Researcher: How does a small helical protein grip a site where greasy and aromatic side chains lie among charges and exposed backbone groups? That is the problem posed by this surface of the MscS mechanosensitive ion channel, from a mine drainage metagenome.

The target is: MSNIFGAVVVYMDQPFKVGEWIVLPQLNISGTVEHIGWRSTKVRAFDTRPYYVPNNIFNTNVVQTPPRMQARRIDQTVPVRYSDADRLPVILSELRAFIHNHPNVDHNQSEMIYFTNYGPHSLDILVYCFAATTQWGESLAVQEDVLLNTARIIRRNGGELALPITRVQMQTMPPDGSSVAEAPVPAG

The starting minibinder, with 67 residues, is: SDEYRREFQRLLARYRRDLQQMLRQLMDMADNQGMGPDNPQFQRFLRQFEQMSEDFLREVREFLARQ

Co-folded model of the target and the binder:
């Protein structure tokens, strides 16, 4: 009976939209809103199961929308080989241009693409930006696109992602001047 | 010399520590305080971070070149 009233409230107040990620903690439901019907709302969970939530539930239960900035945030540490240190300025410049011109990145938010750290096996670049959408699935697609193009930009400039080097590999010379993962001087 | 190398490694470790601290503050300003690229305080701090990141990379490259 109150499900039709609940649907009117959802449509008028718009606490969430079709395509938006919502959490109903009391019901242990987390997923994307696929349809807001007259009696129920279809929520597709991450494991692809559909949940048909009676609309009156939204009047009487906490609905969480995960913080929209956190859902949109892309915060990736990209490990680059020590042997590529001299390529880092060009890699960083091309990454910054790629992100700044990306149609699905929110350019009203911070874009931080910098060298930020070194570790035992890598020089670390930060790629920090925000997807232009609050929909979780679209945000993940933007993140995937950013990561794939980051790897592509590194390789275009003659670099490669850093890989851990074992003691055995460090003690045995590569058979032929391979640029595959060499361990530089350890970080202090 | 080992003395020179140890001092350089200490310099690099200080750069790393300071840059990580500045980065945490920038992320807090962006995520938790709602400061964006149009905020003058955020921009001033970001420029300081940029300068330190550039200096840090230059020092790391110089250390590696002196192997």

Modeller: Its two helices lie against the target's strands and the neighbouring helix and loops. Every structure and binding effect I describe is a computational prediction, not a measurement.

Researcher: Does the L26Y/P37Y mutant weaken or strengthen the association with the target?

Modeller: It greatly weakens it in the prediction. Binder L26 originally meets target M112, while P37, in the binder's loop, rests against target N108 and Q109. The mutant has no reliable placement. Tyrosine may be too bulky at either site, but the effects can't be separated.

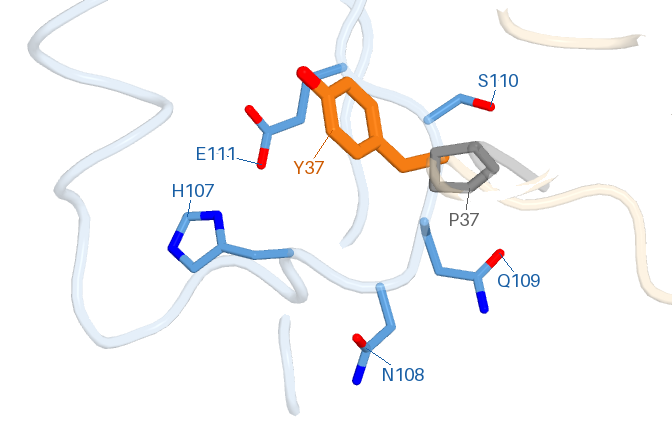
P37Y overlaid on the earlier pose, with the old side chain gray, the new one orange and target H107 through E111 blue. These views use one predicted model apiece and draw its polar contacts as dashes; the description keeps to bonds found in a majority of the models.

Researcher: Should L57D/F63L go into the affinity-maturation round?

Modeller: No, it is predicted to undermine binding severely. L57, on the binder's second helix, sits against target L88, P89 and F115, whereas F63 has no lasting contact. No dependable pose emerges, plausibly because burying aspartate in that nonpolar patch is costly.

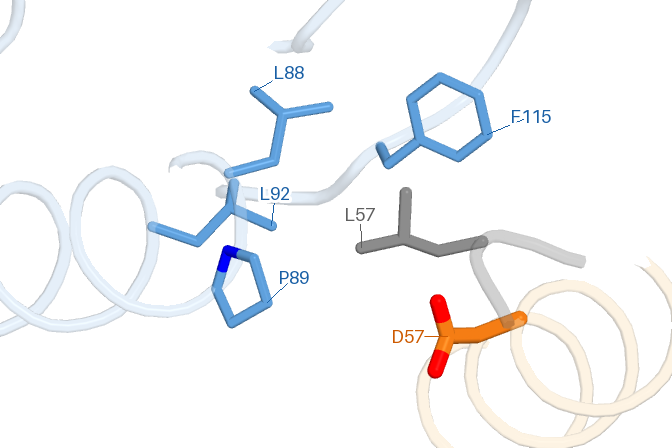
L57D overlaid on the earlier pose, beside target L88, P89, L92 and F115.

Researcher: Does L19E/L46M improve binding?

Modeller: No, predicted binding is far worse. First-helix L19 touches target T116, and second-helix L46 touches target M112 and Y114. The new contacts are uncertain. Glutamate brings charge and methionine extra flexibility, and either could unsettle the packing.

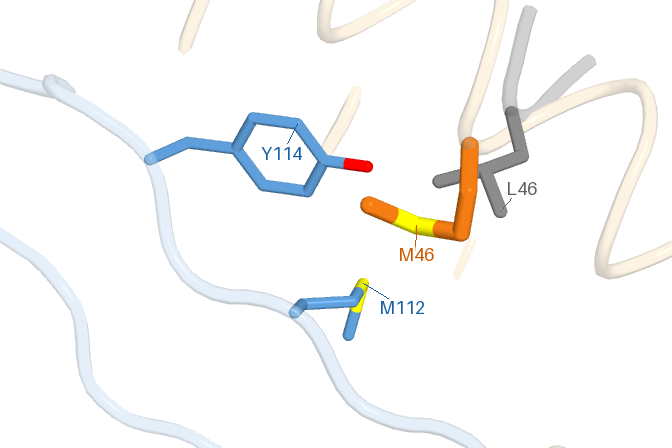
L46M overlaid on the earlier pose, beside target M112 and Y114.

Researcher: Does A30M/L46M weaken or strengthen the association?

Modeller: It sharply weakens the modelled association. A30, on the first helix, only grazes target S110 and Y128, so methionine may not fit there. L46M recurs, which makes it suspect, but it isn't isolated and there is no trustworthy pose to inspect.

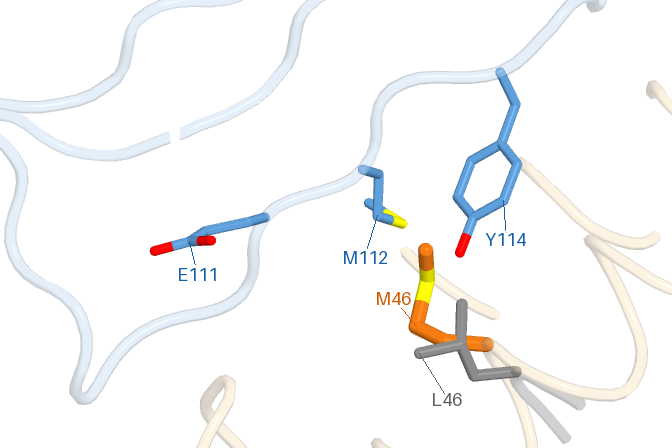
L46M overlaid on the earlier pose, beside target E111, M112 and Y114.

Researcher: Should L23F/F42M go forward for maturation?

Modeller: No, expected binding falls steeply. First-helix L23 lies against target T116 and L126, and second-helix F42 against target S110. The mutant can't be placed reliably. Both replacements remain hydrophobic, which suggests that shape matters too.

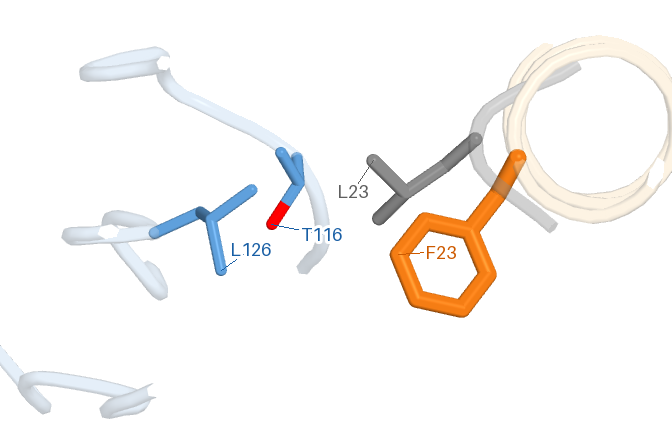
L23F overlaid on the earlier pose, beside target T116 and L126.

Researcher: Does M27K/F42Y improve binding?

Modeller: Yes, in the prediction, and it becomes the current lead. First-helix M27 touches target L126 and Y128; lysine gives up L126, keeps Y128 and forms a salt bridge with target D75. At binder position 42, tyrosine turns packing against target S110 into a hydrogen bond. Binder L23 also gains target M112, and binder F56 gains target N117. Both replacements seem to supply a polar group where a partner is available, though neither earns the credit alone.

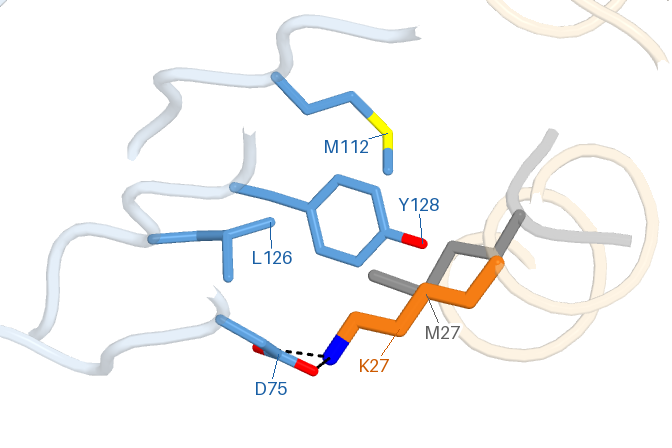
M27K with target D75, M112, L126 and Y128.

Researcher: On that lead, does A13G/L26F/S53F weaken or strengthen the association?

Modeller: It is predicted to weaken it greatly, leaving the pose uncertain. In the lead, binder A13 skims target Y118 and L26 meets target M112. Second-helix S53 touches target Y114 and hydrogen-bonds to the backbone of F115. Phenylalanine can't make that side-chain bond, the rings may crowd the interface, and glycine may loosen the first helix.

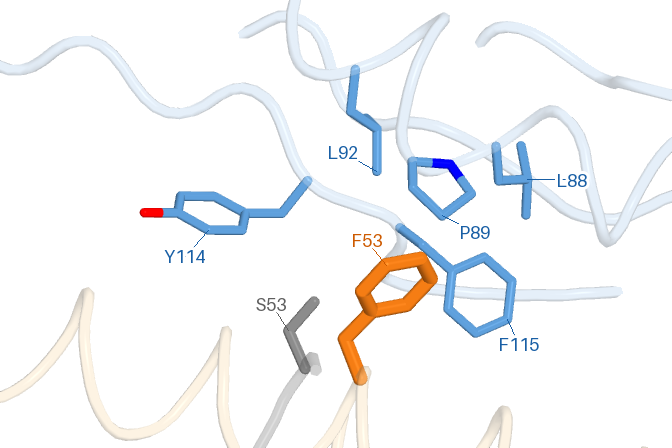
S53F with target L88, P89, L92, Y114 and F115.

Researcher: Should R16Q/L46F/L57T enter the maturation round?

Modeller: No, computed binding is far poorer. First-helix R16 lies along target N117, Y118 and P175, hydrogen-bonding to the backbones of Y118 and P175, while both leucines cover hydrophobic patches. Without a credible new pose, I can only infer that glutamine lacks reach, phenylalanine is too bulky or threonine covers too little.

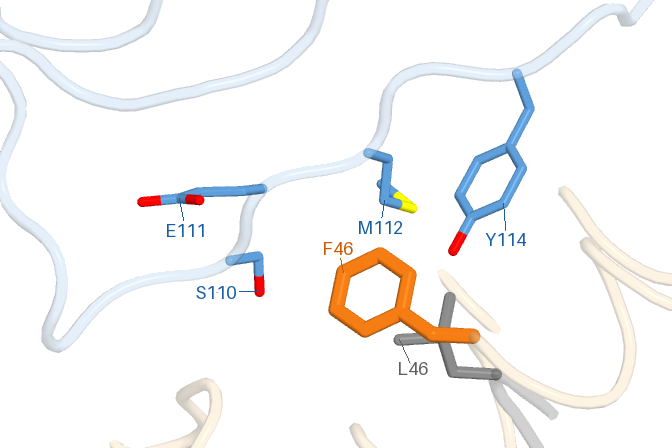
L46F overlaid on the earlier pose, beside target S110, E111, M112 and Y114.

Researcher: Does L12M/L57V improve binding?

Modeller: No, it makes predicted binding worse. Methionine at first-helix position 12 keeps leucine's contact with target Y118. Valine at 57 keeps target F115 but loses L88 and P89, although binder R61 picks up P89. The shorter valine is the likelier cause.

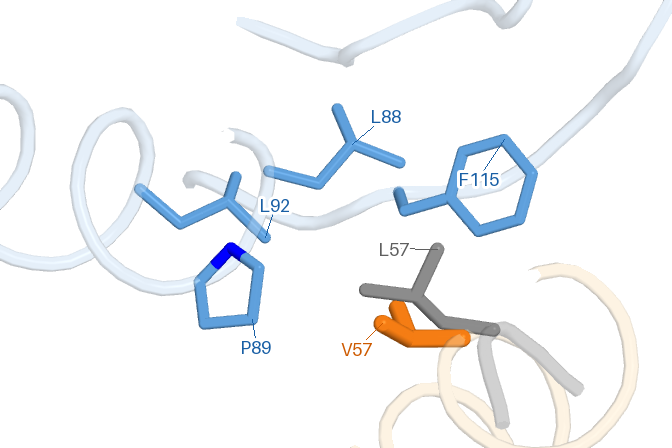
L57V with target L88, P89, L92 and F115.

Researcher: Does Q20D/F56H weaken or strengthen the association?

Modeller: It weakens it greatly in the model. First-helix Q20 hydrogen-bonds to the backbone of target T116, whereas aspartate merely brushes N117. Second-helix F56 spans target F115, N117 and Y118, but histidine retains only F115. The pose shifts, and despite some new packing, binder L19 loses target T116, L23 loses M112, and D31 loses its hydrogen bond to Y128. The original pair may help hold the helices in register.

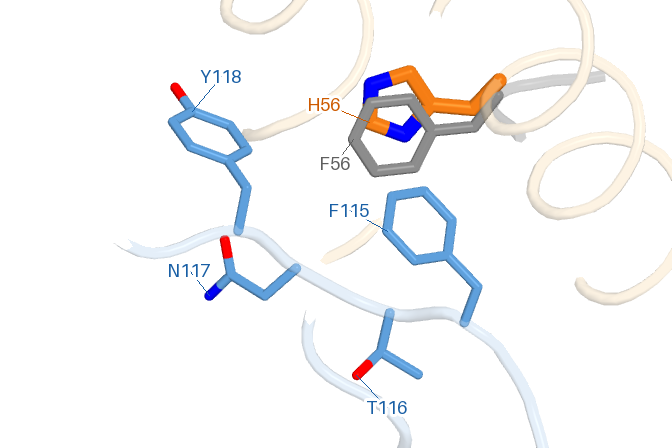
F56H with target F115, T116, N117 and Y118.

Researcher: Should N39D/Q48A go into the maturation round?

Modeller: It's optional, as predicted binding is about the same. Neither binder position, 39 in the loop or 48 on the second helix, steadily touches the target before or after. The current lead stays unchanged.

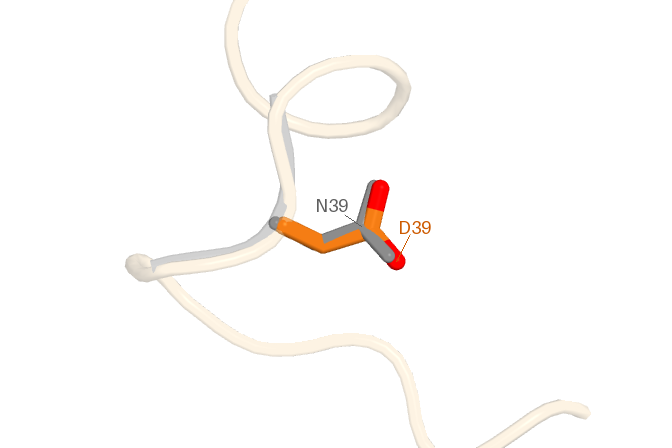
N39D, with no target residue close enough to be drawn.

Researcher: Does L23Y/P37N/F63I improve binding?

Modeller: No, modelled binding is far worse. Tyrosine at 23 keeps target M112 and L126, trades T116 for Y128 and hydrogen-bonds to D75. Asparagine at 37 stays against target N108 and adds hydrogen bonds to the backbone from H107 to Q109. Position 63 remains out of contact, and binder L64 loses target Y82. These contacts don't readily explain so large a drop; perhaps the new bonds fail to repay the cost of shedding water.

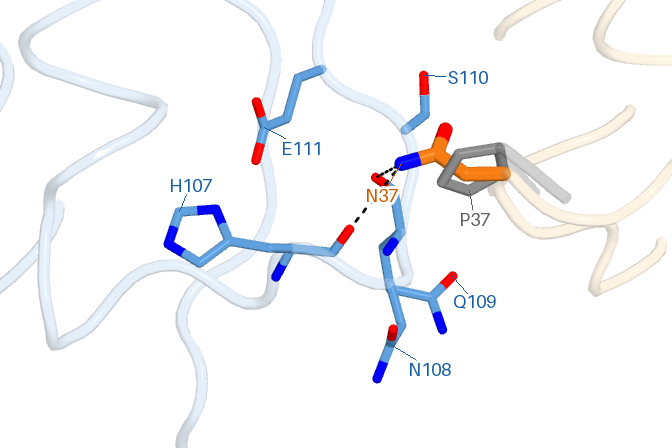
P37N with target H107 through E111.

Researcher: Does R5N/S53M/V60W weaken or strengthen the association?

Modeller: The predicted association is much weaker. Binder position 5 makes no steady contact either way. Second-helix V60 touches target F115, and tryptophan adds Y82, Y118 and L123. Methionine at 53 touches target Y114 and F115 but forfeits serine's backbone hydrogen bond. Binder E50 gains a hydrogen bond to target Y114, while binder L19 and L46 lose T116 and M112 respectively. Added bulk may spoil the fit elsewhere.

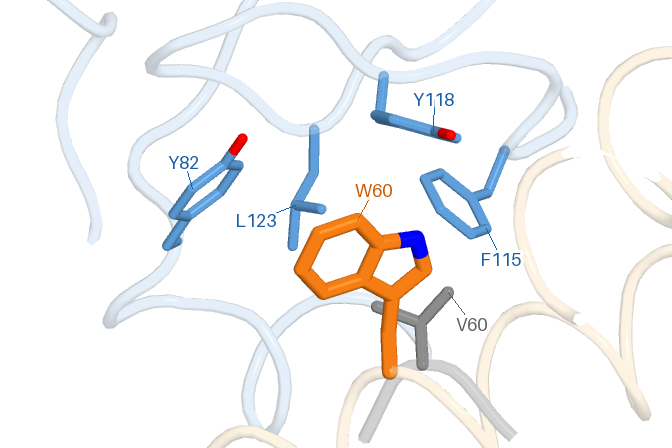
V60W with target Y82, F115, Y118 and L123.

Researcher: Should A30V/D31E/F56L go forward for maturation?

Modeller: Yes, it is predicted to boost binding and becomes the current lead. Where alanine hardly reaches the target, V30 settles against its S110 and F130. Neighbouring E31 keeps aspartate's salt bridge to target R73 and hydrogen bond to Y128, and adds packing against R73, though it nears the like-charged D75. L56 retains target F115 and Y118 but releases N117, which binder Q20 now touches. Binder V60 moves from target F115 to Y118, Y42 gains packing against S110, and S53 loses it against Y114. A snugger fit near the binder's loop is plausible, but no replacement is isolated.

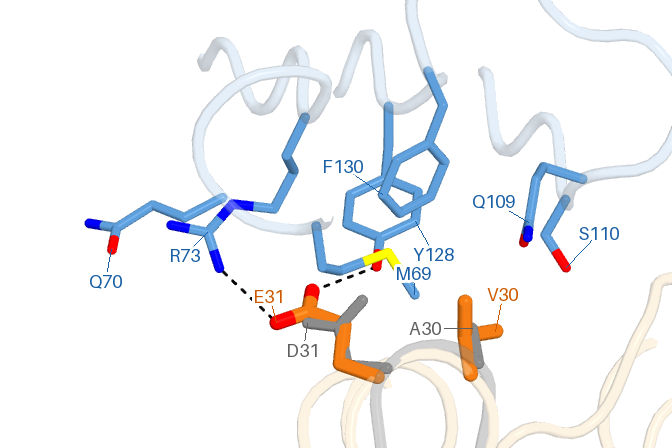
D31E and A30V with target residues including R73, S110, Y128 and F130.

Researcher: Does R47A/R61I improve on that lead?

Modeller: No, it's roughly neutral in the prediction and isn't kept. On the second helix, position 47 has no stable target contact either way. R61 touches target A85 and D86 and forms a salt bridge with D86, while isoleucine keeps only A85. Binder V60 also loses target Y118. The bridge may be worth little, as is common for ion pairs exposed to water.

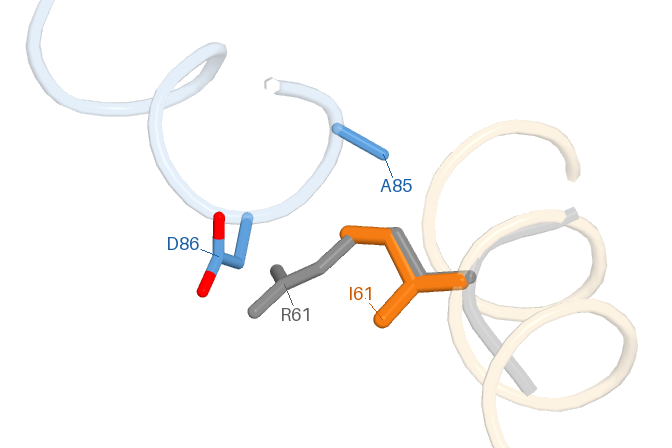
R61I beside target A85 and D86, with the old binder overlaid on the new pose.

Researcher: Does L12M/R61I weaken or strengthen the association?

Modeller: It is predicted to do neither, so the lead stands. Binder M12 preserves the contact with target Y118, and I61 touches target A85, D86 and P89 without the salt bridge. Binder V60 exchanges target Y118 for L123. This tolerance of L12M supports blaming valine in L12M/L57V, although the background differs.

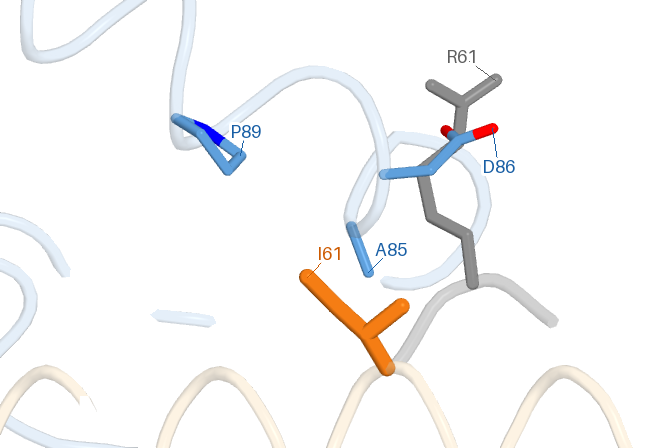
R61I with target A85, D86 and P89.

Researcher: Which design comes out best overall?

Modeller: The one carrying M27K/A30V/D31E/F42Y/F56L. It is predicted to bind far better than the start, with a confidently modelled interface.

Its sequence is: SDEYRREFQRLLARYRRDLQQMLRQLKDMVENQGMGPDNPQYQRFLRQFEQMSEDLLREVREFLARQ

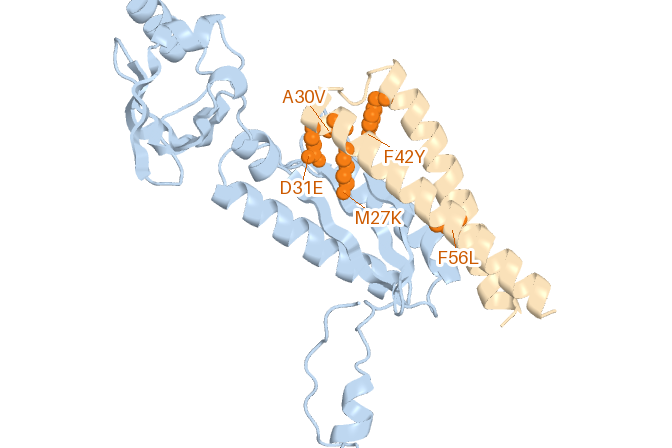
The final complex, with the target pale blue, the binder pale orange and side chains that differ from the start as orange spheres.

Researcher: What does this target want from a binder?

Modeller: The predictions favor a hydrophobic core of moderate size. Binder leucines at 19, 23, 26 and 46 cover target M112, Y114, T116 and L126. Leucine at 56 suffices for target F115 and Y118, while 57 appears to need leucine's reach toward target L88 and P89.

Around that core, they favor binder R16, Q20 and S53 for hydrogen bonds to the target's backbone, K27 and E31 opposite target D75 and R73, V30 and Y42 beside target S110, and proline at 37 against the target's loop. Binder positions 12, 39, 47, 48 and 61 tolerate the replacements tried.

They disfavor mutants that put acids at 19 or 57, larger rings at 23, 26, 46 or 60, or bulk at 53, and those that shorten the backbone-bonding side chains at 16 or 20. Because the replacements come in groups, these preferences are inferences, but the predictions generally favor keeping the core's fit and matching the polar groups around it over simply adding contacts.